User: What chemical problem does this site on the bacterial HicB-like antitoxin pose for a nanobody?

Target: MKKERYVFPAIFTFDDDGITIEFPDLPGCISCADTLDEAVKNAKEVLGLYLWSMEKDNEQIPEPTPVNNLKLEQNQIPMLIEVWMPLVRHEMDNKAVKKTLTIPQWLNMLAEKHNINFSQVLQEALKDKLGIKDYKHN

Starting nanobody: QVQLVESGGGLVQPGGSLRLSCAASGFPISKYAMIWVRQAPGKGPEWIAYIVSSRTKFRDDSTKGRFTISRDNAKNTLYLQMTSLKPEDTALYYCARDPDWLLGDEYRGPGTQVTVSS

This is the structural model for those sequences.
Amino acid sequence: MKKERYVFPAIFTFDDDGITIEFPDLPGCISCADTLDEAVKNAKEVLGLYLWSMEKDNEQIPEPTPVNNLKLEQNQIPMLIEVWMPLVRHEMDNKAVKKTLTIPQWLNMLAEKHNINFSQVLQEALKDKLGIKDYKHN
Amino acid sequence: QVQLVESGGGLVQPGGSLRLSCAASGFPISKYAMIWVRQAPGKGPEWIAYIVSSRTKFRDDSTKGRFTISRDNAKNTLYLQMTSLKPEDTALYYCARDPDWLLGDEYRGPGTQVTVSS
Repeated sequence: MKKERYVFPAIFTFDDDGITIEFPDLPGCISCADTLDEAVKNAKEVLGLYLWSMEKDNEQIPEPTPVNNLKLEQNQIPMLIEVWMPLVRHEMDNKAVKKTLTIPQWLNMLAEKHNINFSQVLQEALKDKLGIKDYKHN
Repeated sequence: QVQLVESGGGLVQPGGSLRLSCAASGFPISKYAMIWVRQAPGKGPEWIAYIVSSRTKFRDDSTKGRFTISRDNAKNTLYLQMTSLKPEDTALYYCARDPDWLLGDEYRGPGTQVTVSS
């Protein structure tokens, strides 16, 4: 049973070069931004991605440090960042991946001449093979 | 298109020094958290150090005292200066754009081999 919502504290560090985002409980979960608005957006994105990666690898997600226990420097503020994992999982499941394939030259030339979208044709064929139905997709 | 290419690895004796370089193209490294990761034979990847804005961080105090991470934004190049190398530092070292390296190989370089052997 997968947890749907996480809230973790982030530390925003303000420097001349911009804003650094890091999560004390999640080593390597970091980002940066030029503005506070951008920083909040980037913090949500990086947290979601990091937790998704941990779920994929079956890693145990740690308990968040209470925000009042954070040690902060003068140029730092704490930010509670919430992520909704069903959305993150959906976005990651729909991410395109590259596949390198070979086909006979004659078929490649004909398909290119007719402006065939190789990716779209492959996706449709795979869905048919797997018994997956889409009523309408763009 | 994002591309990262490492150089500067090689065979070195214990106690030796190496300077690794990571040339980036397709994005400005100044706008991202950049990270050095290493992978020893038979082990999973291990992040070592990151740099973002003017801040740097090391995973372990032992590497913090021996390694220095830096970058040259004008050259779009990331560096790892390694000193006092030990046999346990033997690994493939690669640079990456954090956290995108968690998604796969597109956001990290092919790596440069560092071998520390007497």

Reply: The nanobody has to cover nonpolar side chains on a sheet and a neighboring helix while accommodating the acidic groups around them. All structures and binding effects here are computed predictions, not measurements. Numbering is sequential along each chain and follows no antibody scheme. The best design so far, initially the starting nanobody, is the template.

User: Binder Y32 in CDR1 grazes target C32, and binder S53 in CDR2 grazes target D15, D17 and T20. Is it true that Y32H/S53G would leave binding unaffected?

Reply: Yes, predicted binding is essentially unaffected, and the template stays. H32 still brushes target C32, while G53 brushes only target D17. Neither original side chain seems to contribute much here.

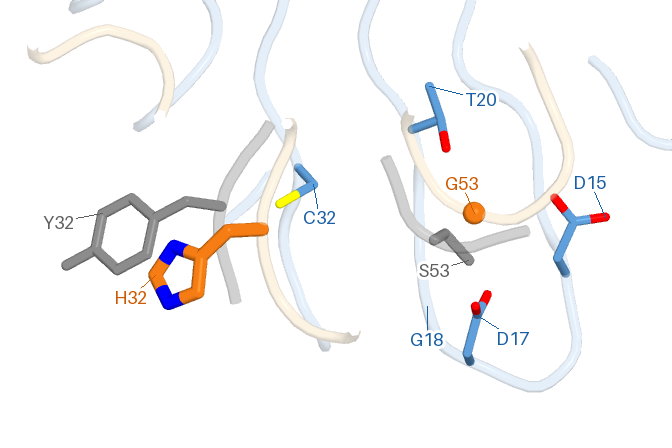
Y32H/S53G near target D15, D17, T20 and C32, with old side chains gray, new ones orange and target residues blue. In every panel, a dashed line is a polar contact in that particular model; a bond that most other predictions lack is treated as absent in the text.

User: Binder L103 in CDR3 rests against target L49, M92 and K95. What does L103I do to affinity?

Reply: Nothing meaningful in the prediction, so it is not kept. Isoleucine retains target L49 and K95 but loses M92, suggesting that this contact is dispensable.

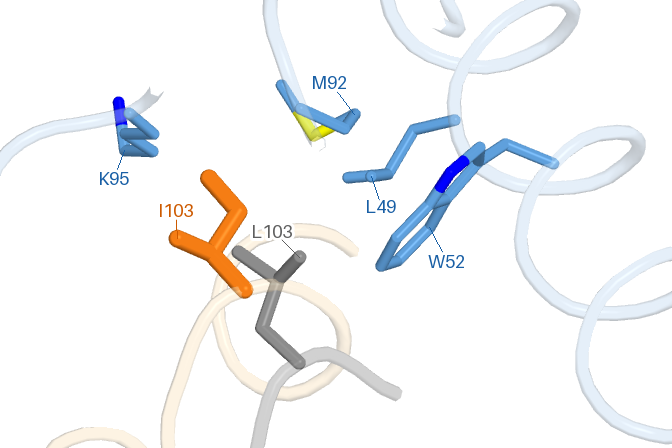
L103I beside target L49, W52, M92 and K95.

User: Binder A33 in CDR1 sits against I30 on a target strand. Is A33W a stronger or weaker binder than the template?

Reply: Far weaker, by prediction, and alanine stays. The variant has no reliable docked arrangement from which to read contacts. A likely explanation is that an indole cannot fit where a methyl group meets the sheet.

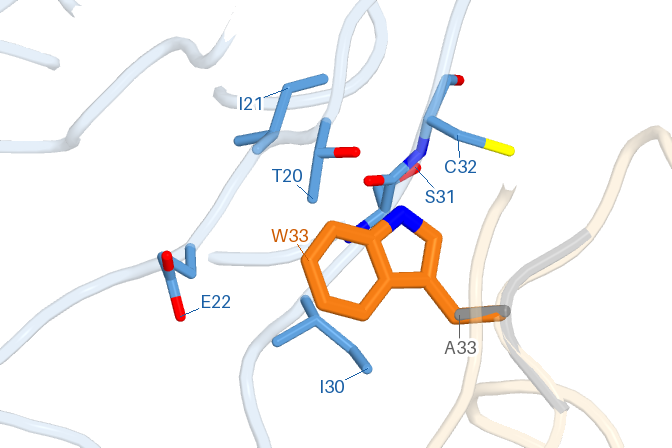
A33W laid onto the template's pose, near target T20, E22, I30, S31 and C32.

User: Binder S53 lies at the edge of target D15, D17 and T20, while binder L102 in CDR3 leans on the target's helical Y50 and S53. Briefly: S53D/L102I and binding?

Reply: The pair severely impairs predicted binding and is dropped. No dependable complex emerges. Aspartate may be repelled by the target's acids, or isoleucine may fit the helix poorly; this round cannot separate the two.

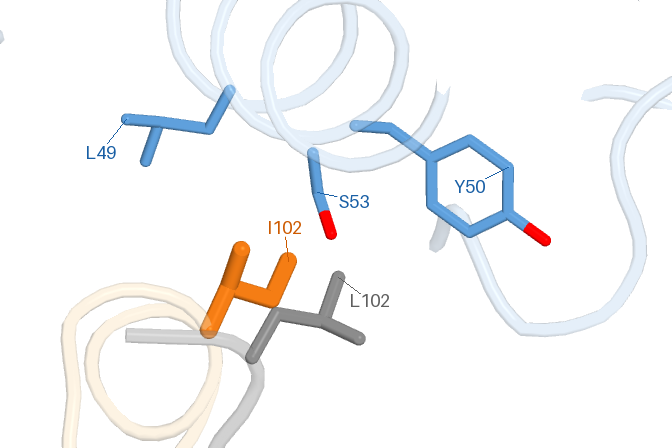
L102I beside target L49, Y50 and S53.

User: Y32F/S53D alters the binder's light contacts with target C32 and with D15, D17 and T20. Would it leave binding unaffected?

Reply: No, binding is expected to drop sharply, so the template stands. Again the placement is uncertain. S53D is common to both rounds, which makes repulsion from target D15 and D17 plausible, although neither round tests it alone.

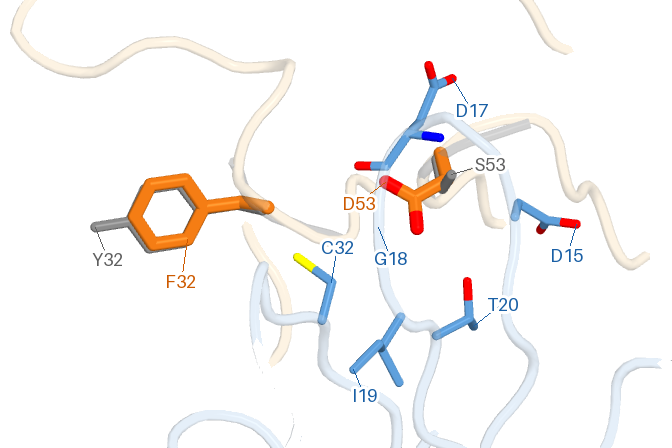
Y32F/S53D laid onto the template's pose, near target D15, D17, T20 and C32.

User: Binder Y50 in CDR2 hydrogen-bonds to target E22 and lies against I30, while binder Y32 skims target C32. What does Y32H/Y50W do to affinity?

Reply: It raises predicted affinity, and both edits enter the template. W50 lies against target E22 and I30 and hydrogen-bonds to the backbone of target P27. H32 still skims target C32, and binder L102 loses its contact with target S53. The indole plausibly helps by combining a broad face with a hydrogen-bond donor, but a contribution from histidine cannot be excluded.

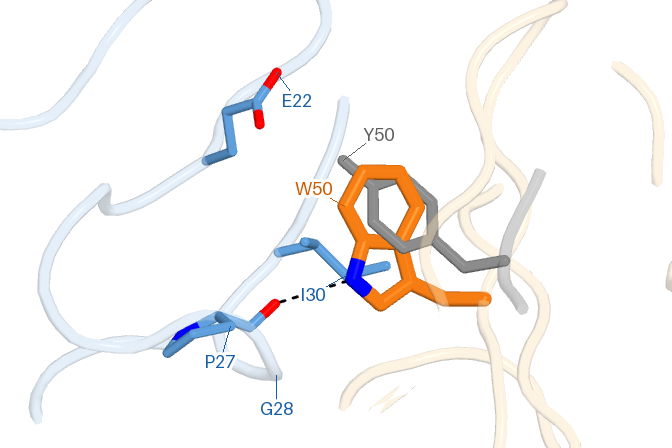
Y50W among target E22, P27, G28 and I30.

User: Binder A33 offers target I30 just a methyl group. Is A33V stronger or weaker than the new template?

Reply: Neither; it is predicted to be about on par and is not adopted. Valine reaches target S31 and C32 as well as I30. There seems to be room for it, though the added contact brings no clear gain.

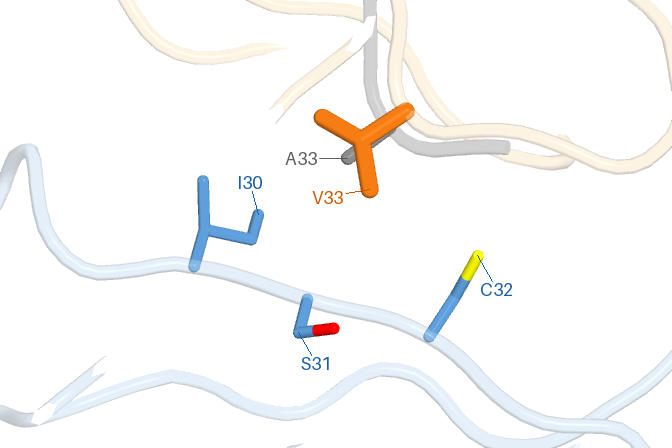
A33V against target I30, S31 and C32.

User: Binder A33 and D98, the latter in CDR3, both touch target I30. Briefly: A33V/D98E and binding?

Reply: The pair improves computed binding and becomes the template. V33 again spans target I30, S31 and C32, while E98 keeps the I30 contact and adds a hydrogen bond to that residue's backbone. Since valine alone is neutral, D98E appears to make the difference in this setting, perhaps through its longer reach and perhaps only alongside valine.

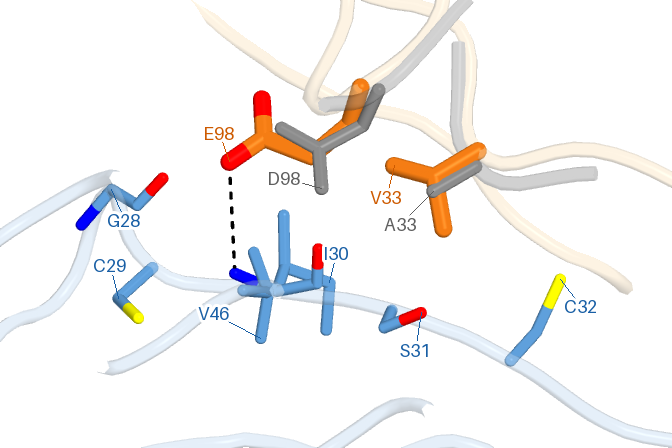
A33V/D98E near target G28, I30, S31, C32 and V46.

User: Binder V33 now covers target I30, S31 and C32. Is it true that V33M would leave binding unaffected?

Reply: No, predicted binding falls steeply, and valine stays. The variant cannot be placed on the target with confidence. Together with tryptophan, methionine suggests a shallow space that accepts only small side chains.

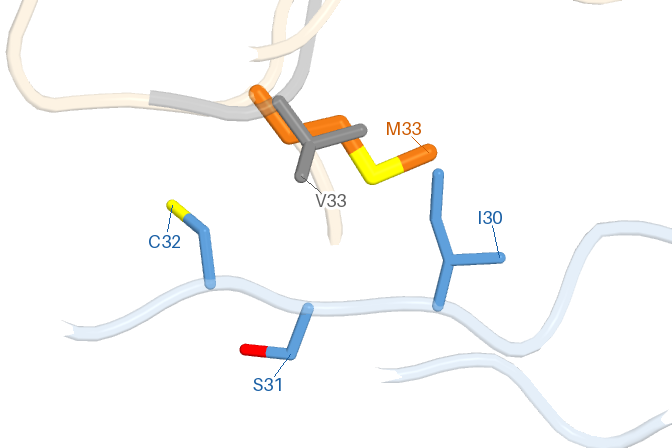
V33M beside target I30, S31 and C32.

User: Binder P99 in CDR3 rests on V46 and L49 of the target helix. What does P99M do to affinity?

Reply: It raises modelled affinity and is carried forward. M99 keeps target V46 but not L49. Binder L102 regains target S53, while binder E98 no longer presses against target I30. These exchanges do not clearly explain the gain; removing proline's backbone constraint may let the loop settle better.

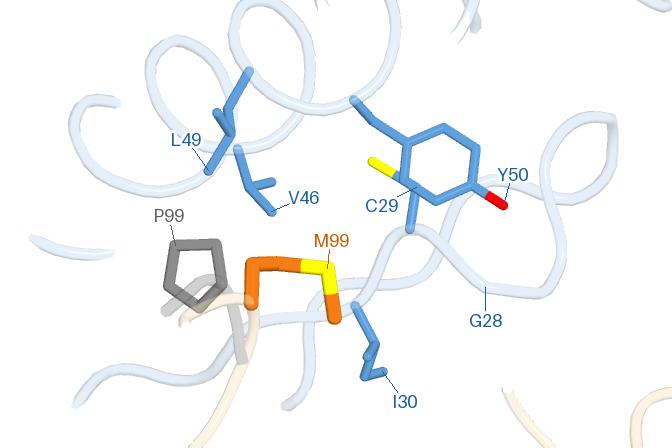
P99M near target I30, V46, L49 and Y50.

User: Binder V33 meets target I30, S31 and C32, and binder E106 in CDR3 touches target K98 and hydrogen-bonds to its backbone. Is V33Q/E106W stronger or weaker than the template?

Reply: Much weaker in the prediction, so neither edit is kept. There is no trustworthy structure to inspect. A longer, polar glutamine would conflict with the apparent size limit at binder position 33, but replacing E106 with a bulky ring could also be responsible.

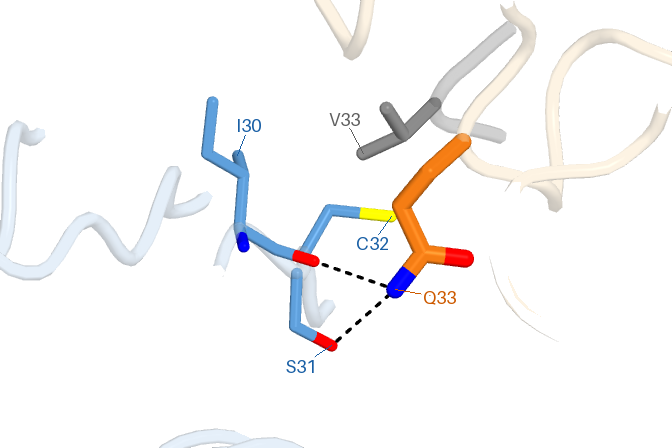
V33Q beside target I30, S31 and C32.

User: In this template, binder S53 hydrogen-bonds to target D17, and binder K57 in CDR2 just reaches target E22 and P27. Briefly: S53A/K57T and binding?

Reply: The pair greatly impairs predicted binding and is set aside. A53 only grazes target D15 and D17, and T57 makes no lasting contact. Binder W50 also loses its hydrogen bond to the backbone of target P27, and binder R55 its salt bridge with target E73. Removing a hydroxyl and a positive charge may unsettle CDR2 on this acidic surface, though neither edit can be singled out.

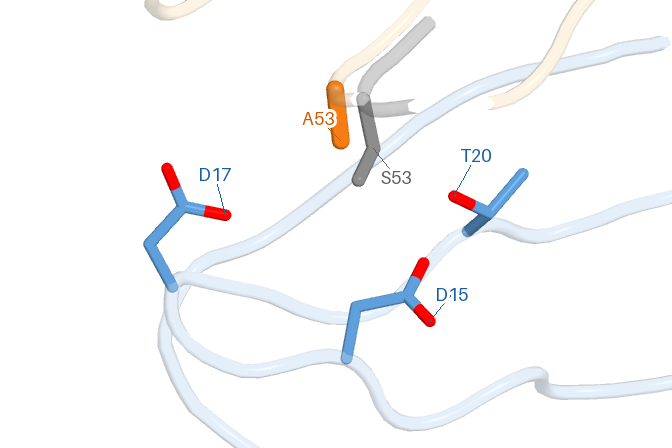
S53A near target D15, D17 and T20.

User: Binder S30 in CDR1 has no persistent contact with the target. Would S30G leave binding unaffected?

Reply: Yes, expected binding is about the same, and serine stays. Glycine makes no stable contact either, consistent with a position outside the interface.

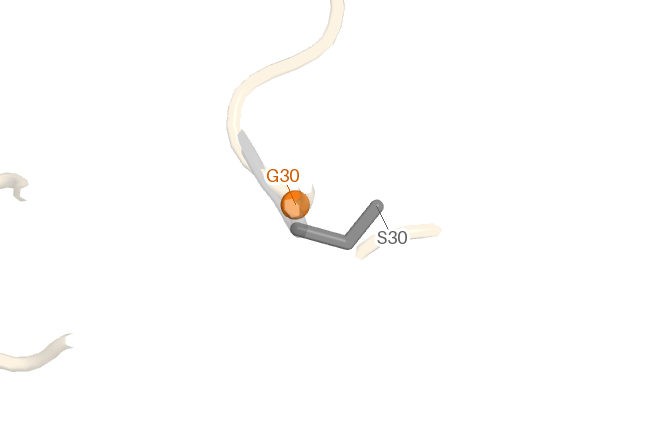
S30G, with no target residue close enough to be drawn.

User: Binder E98 now only brushes target C32. What does E98D do to affinity?

Reply: It raises predicted affinity, so aspartate returns to the template. D98 also just brushes target C32, but binder M99 gains contact with target I30. The shorter acid may leave room for methionine, which would explain why glutamate is favored beside P99 and aspartate beside M99.

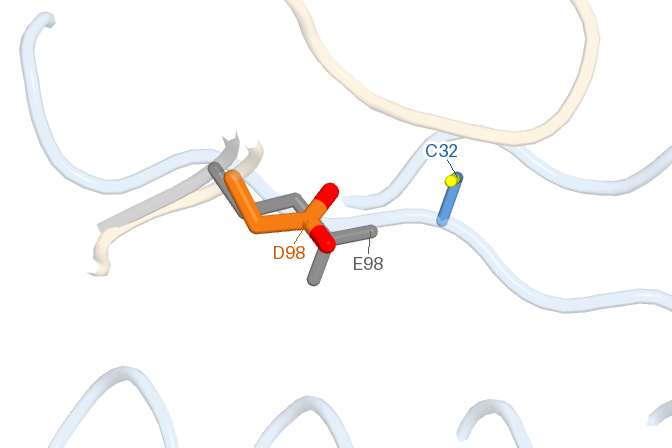
E98D beside target C32.

User: Binder L103 currently lies against target L49. Is L103V stronger or weaker than the template?

Reply: Neither; computed binding is about level, and leucine stays. Valine touches target L49 and K95. As with isoleucine, the target L49 contact survives, so the exact aliphatic shape seems unimportant.

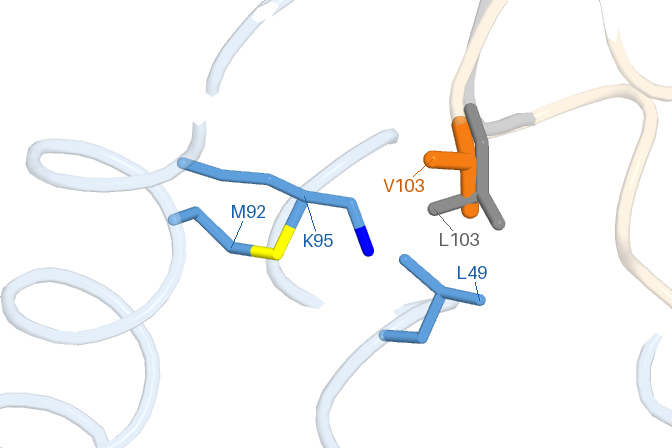
L103V near target L49, M92 and K95.

User: Which design comes out best overall?

Reply: The template carrying Y32H/A33V/Y50W/P99M. It is predicted to bind far better than the starting nanobody, and its interface is modelled with confidence.

Final sequence: QVQLVESGGGLVQPGGSLRLSCAASGFPISKHVMIWVRQAPGKGPEWIAWIVSSRTKFRDDSTKGRFTISRDNAKNTLYLQMTSLKPEDTALYYCARDMDWLLGDEYRGPGTQVTVSS

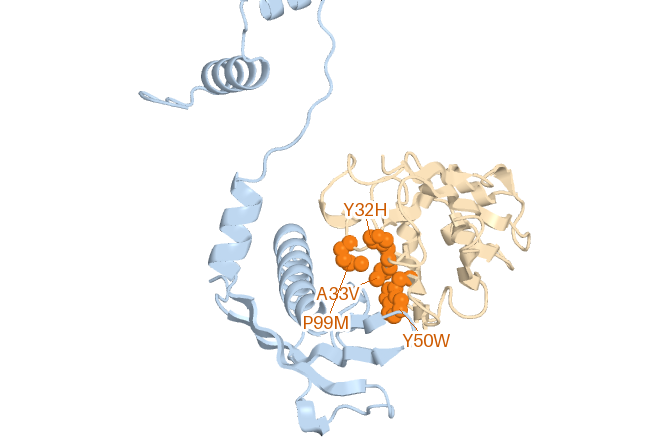
The whole final complex, with the target pale blue, the binder pale orange and side chains that differ from the start as orange spheres.

User: What does this target want from a binder?

Reply: The predictions favor nonpolar cover centered on target I30, supplied by binder V33, W50, V52 and M99. W50 also hydrogen-bonds to the backbone of target P27, and the binder's framework W47 covers target P27 and G28. Along the target helix, binder M99 meets V46, binder L102 meets L49, Y50 and S53, and binder position 103 reaches L49 with leucine, isoleucine or valine. Beside M99, the shorter acid is preferred at binder position 98.

Around that core, they favor positive charges and hydrogen-bond donors facing the acids: binder K31 with target D34, binder R55 with target D15 and E73, and binder S53 with target D17.

They disfavor long or bulky side chains at binder position 33, where alanine and valine fit. On the less certain evidence of paired edits, they also disfavor aspartate at binder position 53 and removing the binder's S53 hydroxyl and K57 charge together.